A lone phenylalanine sits among the charged and aliphatic side chains of a mostly helical site on the target, an IDEAL domain-containing protein from Bacillus. The binder facing it is a helical minibinder of 89 residues.

Target sequence: MKFKIGQSVLISSRGVVGKVVKATHHVSIEKGKELSVIKYKVEVDGLLYAQEFDESLLTYEDKEFRKIKIAEINSLIDQALDTKDKDWFIELNLQRKTLEEGLVE

Starting binder sequence: SKEEIAEELLAEMYDALHEFVENIDSWSDEQIDEEAAEKKEYFASMKEKAKRLGLDESVFYTAEYFINIIERLRVKGLERNRRERERNQ

All structures and binding effects here come from computation and still await testing by experiment. Mutations are always in the binder, and each variant is compared with the parent sequence, meaning the best design up to that point.

## Variant 1

Is binding to the target diminished in the variant with Tyr14 to Phe, Leu17 to Tyr and Leu73 to Phe?

Result: Yes, predicted binding is diminished. In the parent sequence, Tyr14 on helix 1 hydrogen-bonds to target Arg96 and Glu100, Leu17 grazes target Phe89 and Asn93, and Leu73 on helix 3 rests against target Leu81. Phenylalanine lacks the hydroxyl of Tyr14, a plausible cost, but the variant cannot be placed reliably and no mutation can be singled out.

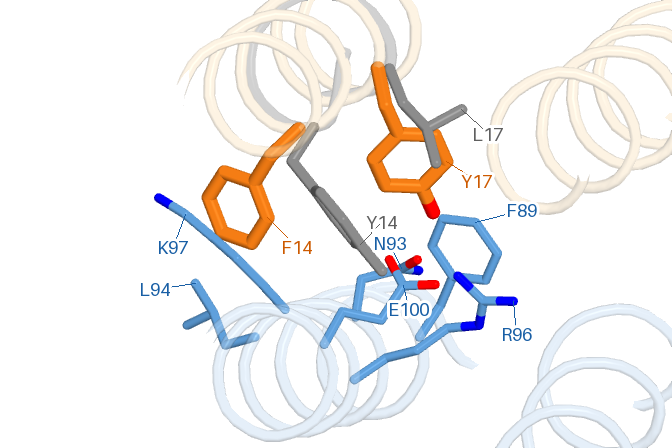
Tyr14 to Phe and Leu17 to Tyr are overlaid on the parent pose, with old side chains gray, new ones orange and target residues, including Phe89, Arg96 and Glu100, blue. Here and below, any dashes link polar atoms that lie close in one sampled model; the text goes by what most predictions agree on, which may be fewer bonds.

## Variant 2

Does the Arg72 to Val variant enhance binding to the target?

Result: No, it greatly reduces predicted binding. From helix 3, Arg72 forms salt bridges with target Asp78 and Asp82 and lies against target Leu81. Valine has neither the charge nor the reach for this acidic patch, which probably explains why no dependable complex emerges.

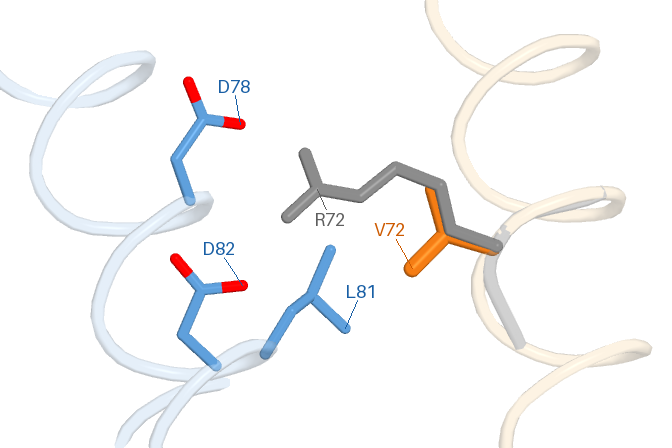
Arg72 to Val is overlaid on the parent pose beside target Asp78, Leu81 and Asp82.

## Variant 3

Should I prioritize the combination of Tyr14 to Leu, Glu57 to Arg and Tyr65 to Asp when choosing which binders to make?

Result: No, deprioritize it; predicted binding falls sharply. Tyr14 lies against target Asn93, Arg96 and Lys97. On helix 3, Tyr65 meets target Asn74 and Arg96, while Glu57 only brushes target Lys67. Losing both aromatic rings around the target's arginine may be what leaves the placement uncertain, though the mutations are not separated.

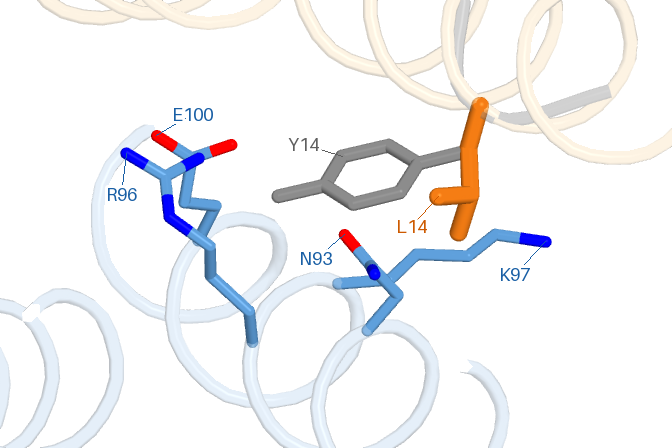
Tyr14 to Leu is overlaid on the parent pose near target Asn93, Arg96, Lys97 and Glu100.

## Variant 4

Should I expect Asp56 to Trp to boost binding?

Result: No, expect a decline. Asp56 sits in a binder loop against target Val104. A hydrophobic replacement might seem suited to valine, but tryptophan may be too bulky here; without a trustworthy model of the complex, the cause stays open.

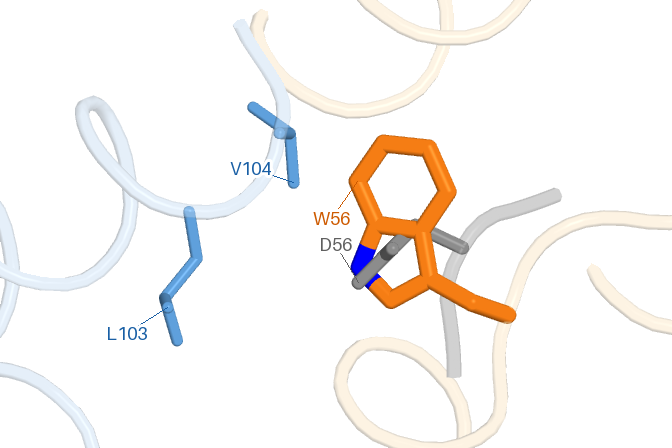
Asp56 to Trp is overlaid on the parent pose beside target Leu103 and Val104.

## Variant 5

Is binding diminished in the Tyr14 to Arg variant?

Result: Yes, computed binding is greatly diminished, with no clear binding arrangement. Arginine could in principle pair with target Glu100, as the tyrosine hydroxyl does. However, it also replaces a flat ring with a positive charge beside target Arg96 and Lys97, so lost packing and repulsion probably both contribute.

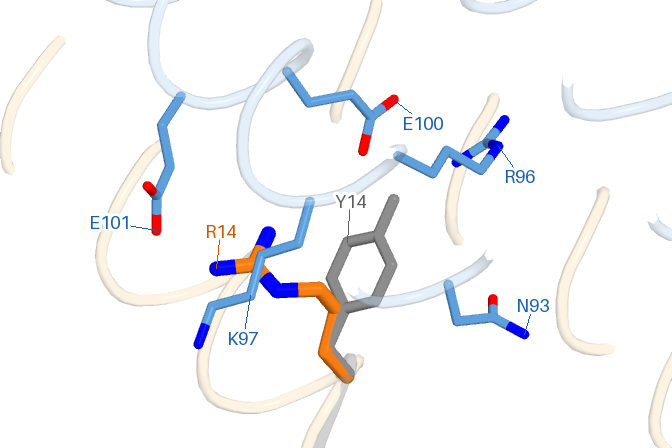
Tyr14 to Arg is overlaid on the parent pose near target Arg96, Lys97 and Glu100.

## Variant 6

Does the Thr62 to Trp variant enhance binding?

Result: No, it severely reduces modelled binding. Thr62 on helix 3 hydrogen-bonds to target Arg96 and Glu100, the same pair that binder Tyr14 engages. Tryptophan removes the hydroxyl and probably crowds this polar junction, although its own contacts cannot be established.

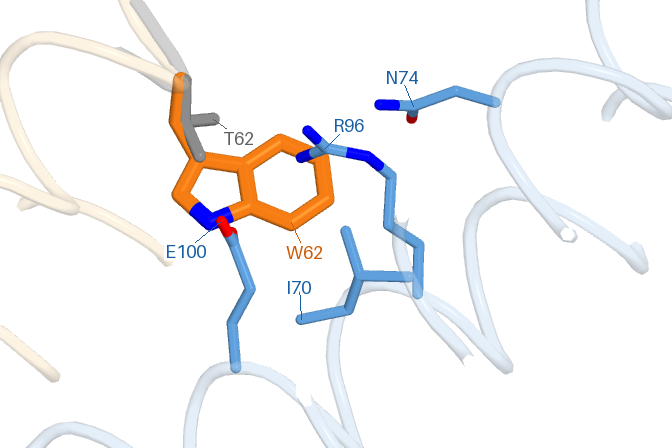
Thr62 to Trp is overlaid on the parent pose near target Asn74, Arg96 and Glu100.

## Variant 7

Should I prioritize Asp56 to Pro?

Result: Yes, prioritize it; predicted binding rises. Proline keeps the contact with target Val104. Elsewhere, binder Glu3 now meets target Glu105 and binder Ser58 meets target Glu100, while binder Glu7 loses its packing against Val104. Unlike tryptophan, proline offers a compact nonpolar surface and restricts the backbone, which may steady the loop. This variant becomes the parent sequence.

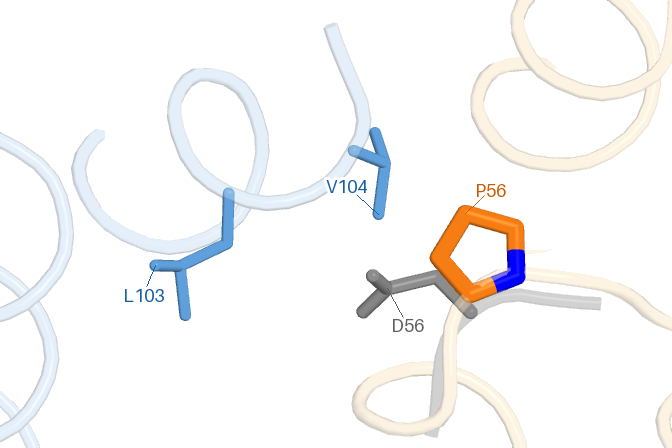
Asp56 to Pro is shown beside target Leu103 and Val104.

## Variant 8

Should I expect Tyr14 to Ile to boost binding?

Result: No, expect a steep decline. In the new parent sequence, Tyr14 still hydrogen-bonds to target Arg96 and Glu100 and lies along target Lys97. Isoleucine is shorter, branched and without a polar tip, and gives no convincing complex. Hydrophobicity alone appears insufficient here.

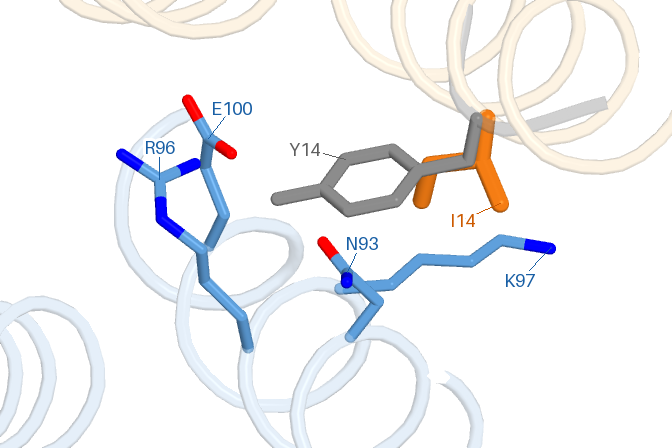
Tyr14 to Ile is overlaid on the parent pose near target Arg96, Lys97 and Glu100.

## Variant 9

Is binding diminished in the Tyr65 to Glu variant?

Result: Yes, it is predicted to be much diminished. Tyr65 rests against target Asn74 and Arg96. Glutamate might look like a natural partner for that arginine, yet the binder finds no well-defined position, suggesting that an opposite charge cannot replace the ring's broad surface.

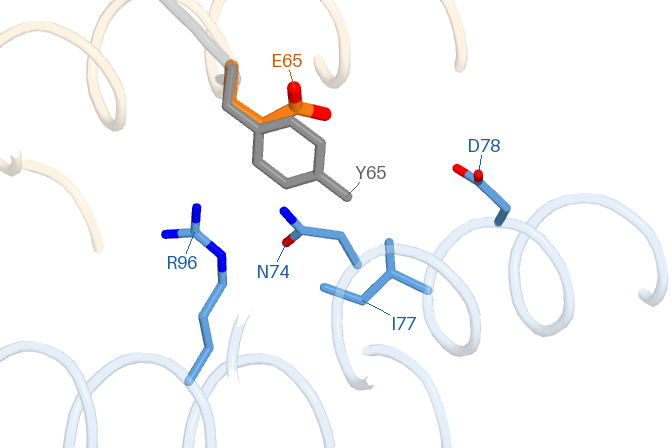
Tyr65 to Glu is overlaid on the parent pose near target Asn74, Ile77, Asp78 and Arg96.

## Variant 10

Does the Tyr65 to Asn variant enhance binding?

Result: No, it strongly reduces computed binding, and the placement is again uncertain. Asparagine is neutral, so unwanted charge cannot account for both this result and the glutamate one. The likelier shared cause is lost aromatic packing against target Asn74 and Arg96.

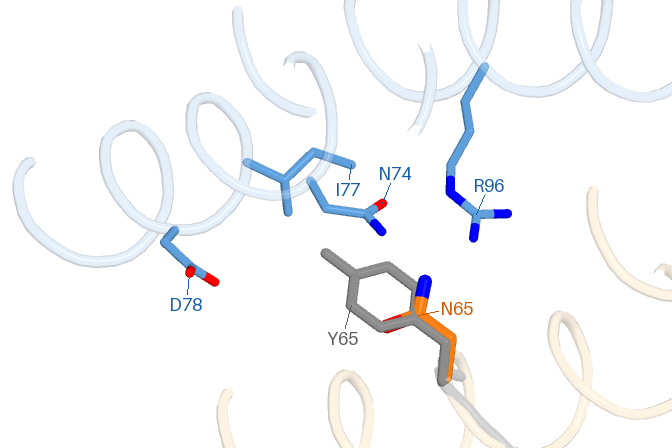
Tyr65 to Asn is overlaid on the parent pose near target Asn74, Ile77, Asp78 and Arg96.

## Variant 11

Should Thr62 to Arg be a priority among binders to make?

Result: No, deprioritize it; expected binding falls steeply. Threonine hydrogen-bonds to both Arg96 and Glu100 of the target, whereas arginine could attract the glutamate but would repel its neighbour. Neither arginine nor tryptophan yields a reliable complex, so the position probably needs a small polar side chain.

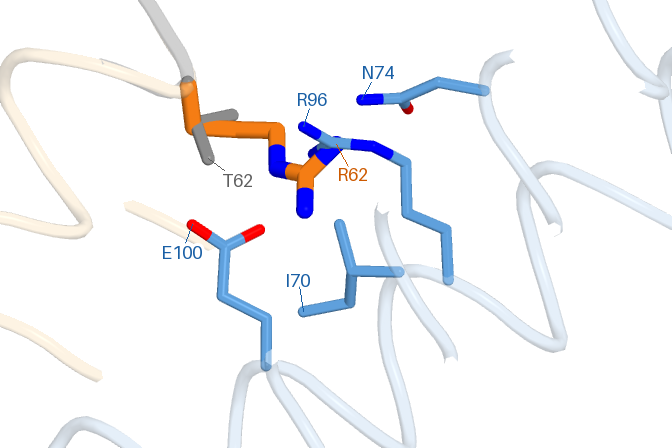
Thr62 to Arg is overlaid on the parent pose near target Asn74, Arg96 and Glu100.

## Variant 12

Should I expect Arg72 to Ala to boost binding?

Result: No, expect a large decline. Alanine cannot keep the salt bridge to target Asp78 and offers little surface to target Leu81, and no firm placement results. Because alanine suits helices well, the similar outcome with valine probably reflects the missing arginine more than a disturbed helix.

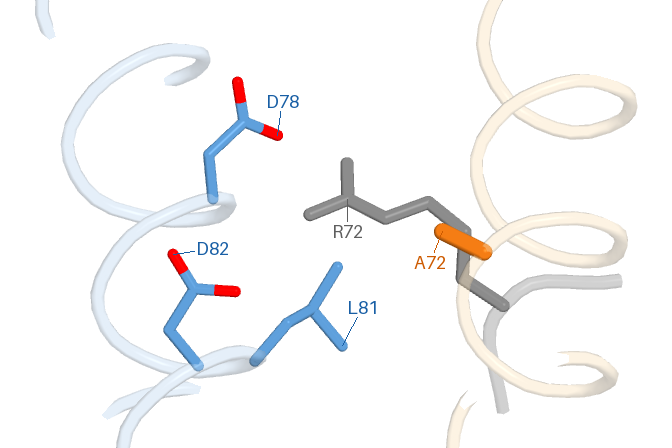
Arg72 to Ala is shown with target Asp78, Leu81 and Asp82.

## Variant 13

Is binding diminished in the Glu22 to Asp variant?

Result: Yes, modelled binding is diminished. Glu22 on helix 1 only skims target Lys86, and the shorter aspartate makes similarly faint contact with target Lys86 and Ile90. Farther away, binder Ser58 loses its packing against target Glu100. These small shifts do not clearly explain the result.

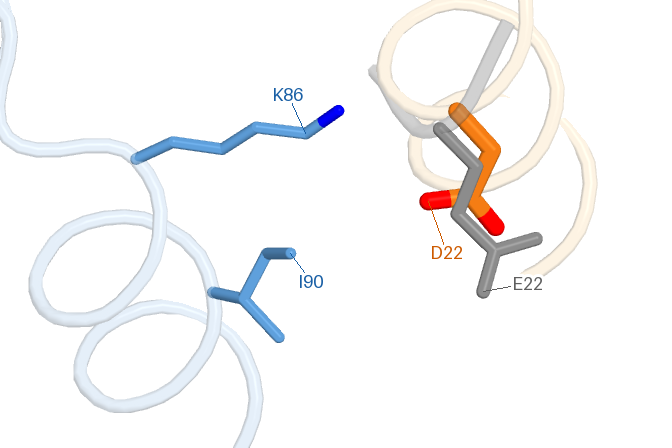
Glu22 to Asp is shown beside target Lys86 and Ile90.

## Variant 14

Does the variant with Tyr65 to Ile, Arg72 to Met and Arg83 to Gln enhance binding?

Result: No, it greatly reduces predicted binding and leaves the complex unresolved. Glutamine at 83 on helix 3 removes a positive charge near target Lys84, but isoleucine gives up the ring against target Arg96, and methionine cannot form a salt bridge with target Asp78. The earlier single mutations make positions 65 and 72 the likely sources of the loss.

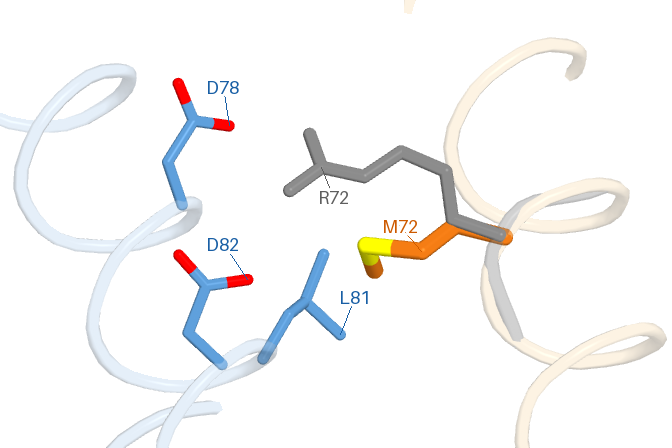
Arg72 to Met is overlaid on the parent pose beside target Asp78, Leu81 and Asp82.

## Variant 15

Should I prioritize Glu7 to Gln?

Result: Yes, prioritize it; computed binding rises. Glu7 on helix 1 holds a negative charge close to target Glu105. Glutamine, similar in size but neutral, hydrogen-bonds to the backbone of target Glu101 and nestles against that residue and target Val104. Relieving repulsion while adding a hydrogen-bond donor plausibly suits this acidic end of the target. Gln7 joins Pro56 in the parent sequence.

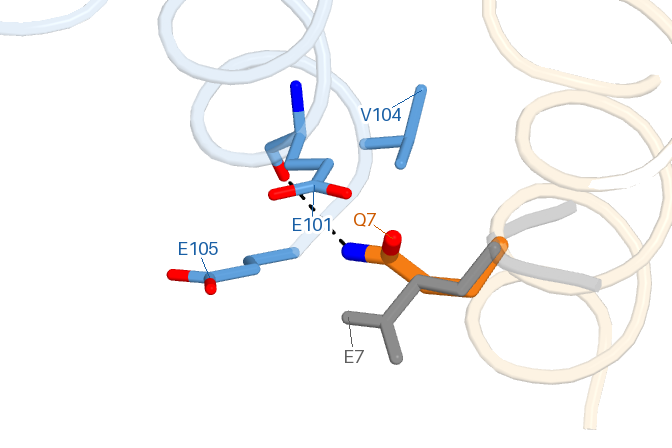
Glu7 to Gln is shown with target Glu101, Val104 and Glu105.

## Variant 16

Should I expect Val59 to Leu, Ile69 to Leu and Arg83 to Gln together to boost binding?

Result: Yes, a boost is predicted. All lie on helix 3. Leu59 presses against target Val104, which valine hardly reaches, Leu69 keeps the contact with target Phe89, and Gln83 removes the like charge near target Lys84. Binder Leu10 gains contact with target Glu101, while binder Ala6 and Arg72 lose packing against target Val104 and Asp78, respectively. Closer fit and less repulsion may both help, but their shares are unknown. All three mutations enter the parent sequence.

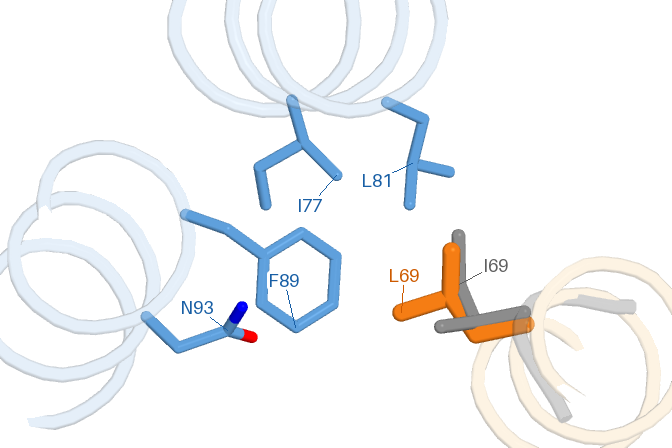
Ile69 to Leu is shown among target Ile77, Leu81, Phe89 and Asn93.

## Variant 17

Is binding diminished in the Leu69 to Phe variant?

Result: Yes, predicted binding is diminished. Phenylalanine keeps leucine's contact with target Phe89 and also reaches target Ile77 and Leu81, and binder Leu17 now meets Phe89 too. However, binder Tyr65 loses its packing against target Arg96. The larger ring may disturb the neighbouring fit, so added contacts need not make a better interface.

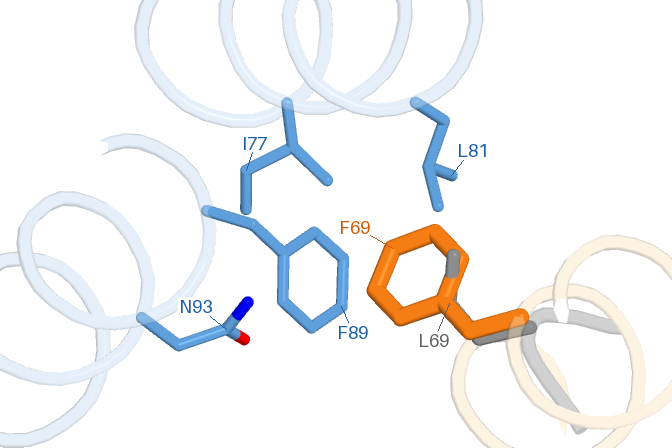
Leu69 to Phe is shown among target Ile77, Leu81, Phe89 and Asn93.

## Variant 18

Does the variant with Leu10 to Val, Glu22 to Asp and Glu57 to Lys enhance binding?

Result: No, it reduces modelled binding. In the parent sequence, Glu57 now forms a salt bridge with target Lys67, which the charge reversal abolishes. Val10 on helix 1 keeps target Glu100 but trades Glu101 for Val104, and Asp22 stays peripheral. Binder Ala6 and His18 gain contact with target Val104 and Leu94, respectively, while binder Ser58 loses packing against Glu100. The lost salt bridge may matter, but Glu22 to Asp is also unfavorable alone.

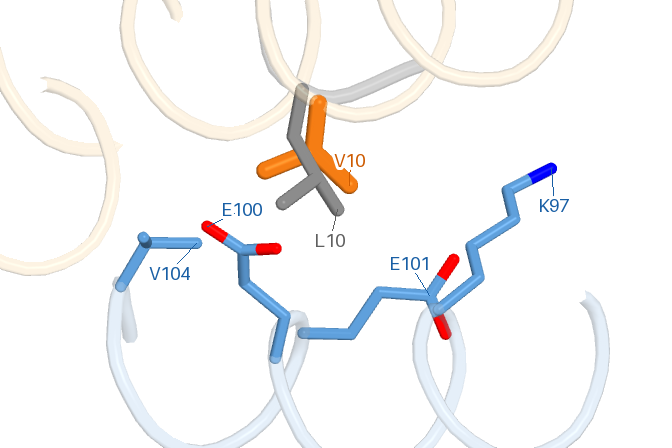
Leu10 to Val is shown with target Lys97, Glu100, Glu101 and Val104.

## Variant 19

Should I prioritize the combination of Ala6 to Ile, Leu10 to His and Arg72 to Thr?

Result: No, deprioritize it; predicted binding falls sharply, with no credible complex. On helix 1, Ala6 is in marginal contact with target Val104, and Leu10 lies against target Glu100 and Glu101. Losing Arg72 and its salt bridge to target Asp78 could suffice, judging from the valine and alanine variants, though the other mutations may contribute.

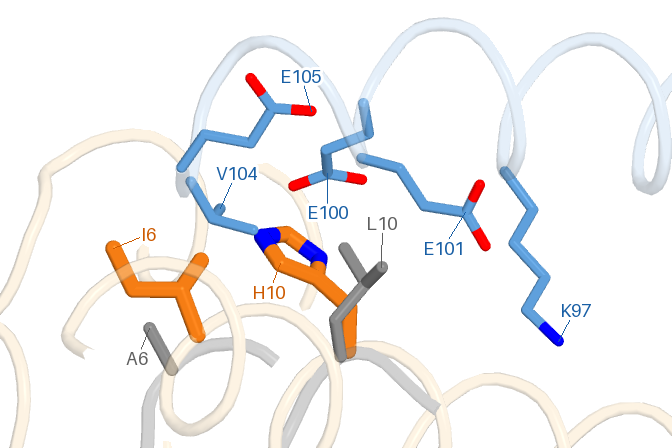
Leu10 to His and Ala6 to Ile are overlaid on the parent pose near target Glu100, Glu101 and Val104.

## What the target wants from a binder

The best design overall is variant 16, which is predicted to bind far better than the start. It carries Glu7 to Gln, Asp56 to Pro, Val59 to Leu, Ile69 to Leu and Arg83 to Gln.

Final binder sequence: SKEEIAQELLAEMYDALHEFVENIDSWSDEQIDEEAAEKKEYFASMKEKAKRLGLPESLFYTAEYFINLIERLRVKGLERNRQERERNQ

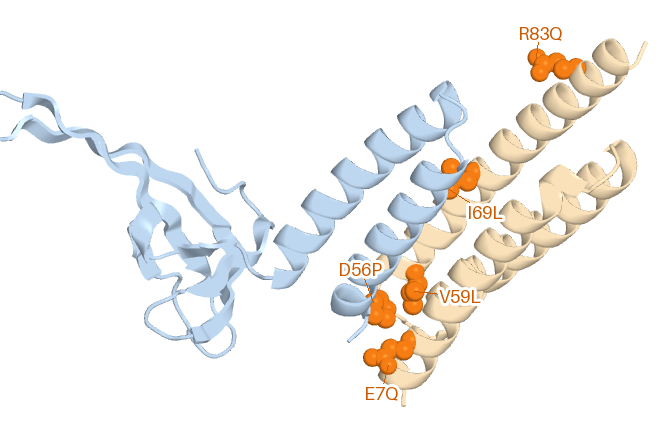
The final complex is shown with the target pale blue, the binder pale orange and side chains that differ from the start as orange spheres.

The predictions favor an interface carried by binder positions 14, 62, 65 and 72. Tyrosine at 14 and a small hydroxyl-bearing threonine at 62 hydrogen-bond to target Arg96 and Glu100. An aromatic ring at 65 covers target Asn74, Ile77 and Arg96, and a long, positive arginine at 72 pairs with target Asp78 while lying against target Leu81.

Around this core, the predictions favor neutral glutamine at binder position 7 and compact proline at 56, both beside target Val104. Leucines at 59 and 69 and glutamine at 83 are favored as a group. Glutamate is preferred to aspartate at 22 and is probably worth keeping at 57, opposite target Lys67.

The changes to avoid, by these predictions, are removing either tyrosine ring, shortening and neutralizing binder Arg72, putting a negative charge at position 7 near target Glu105, and introducing bulky side chains at binder positions 56, 62 or 69.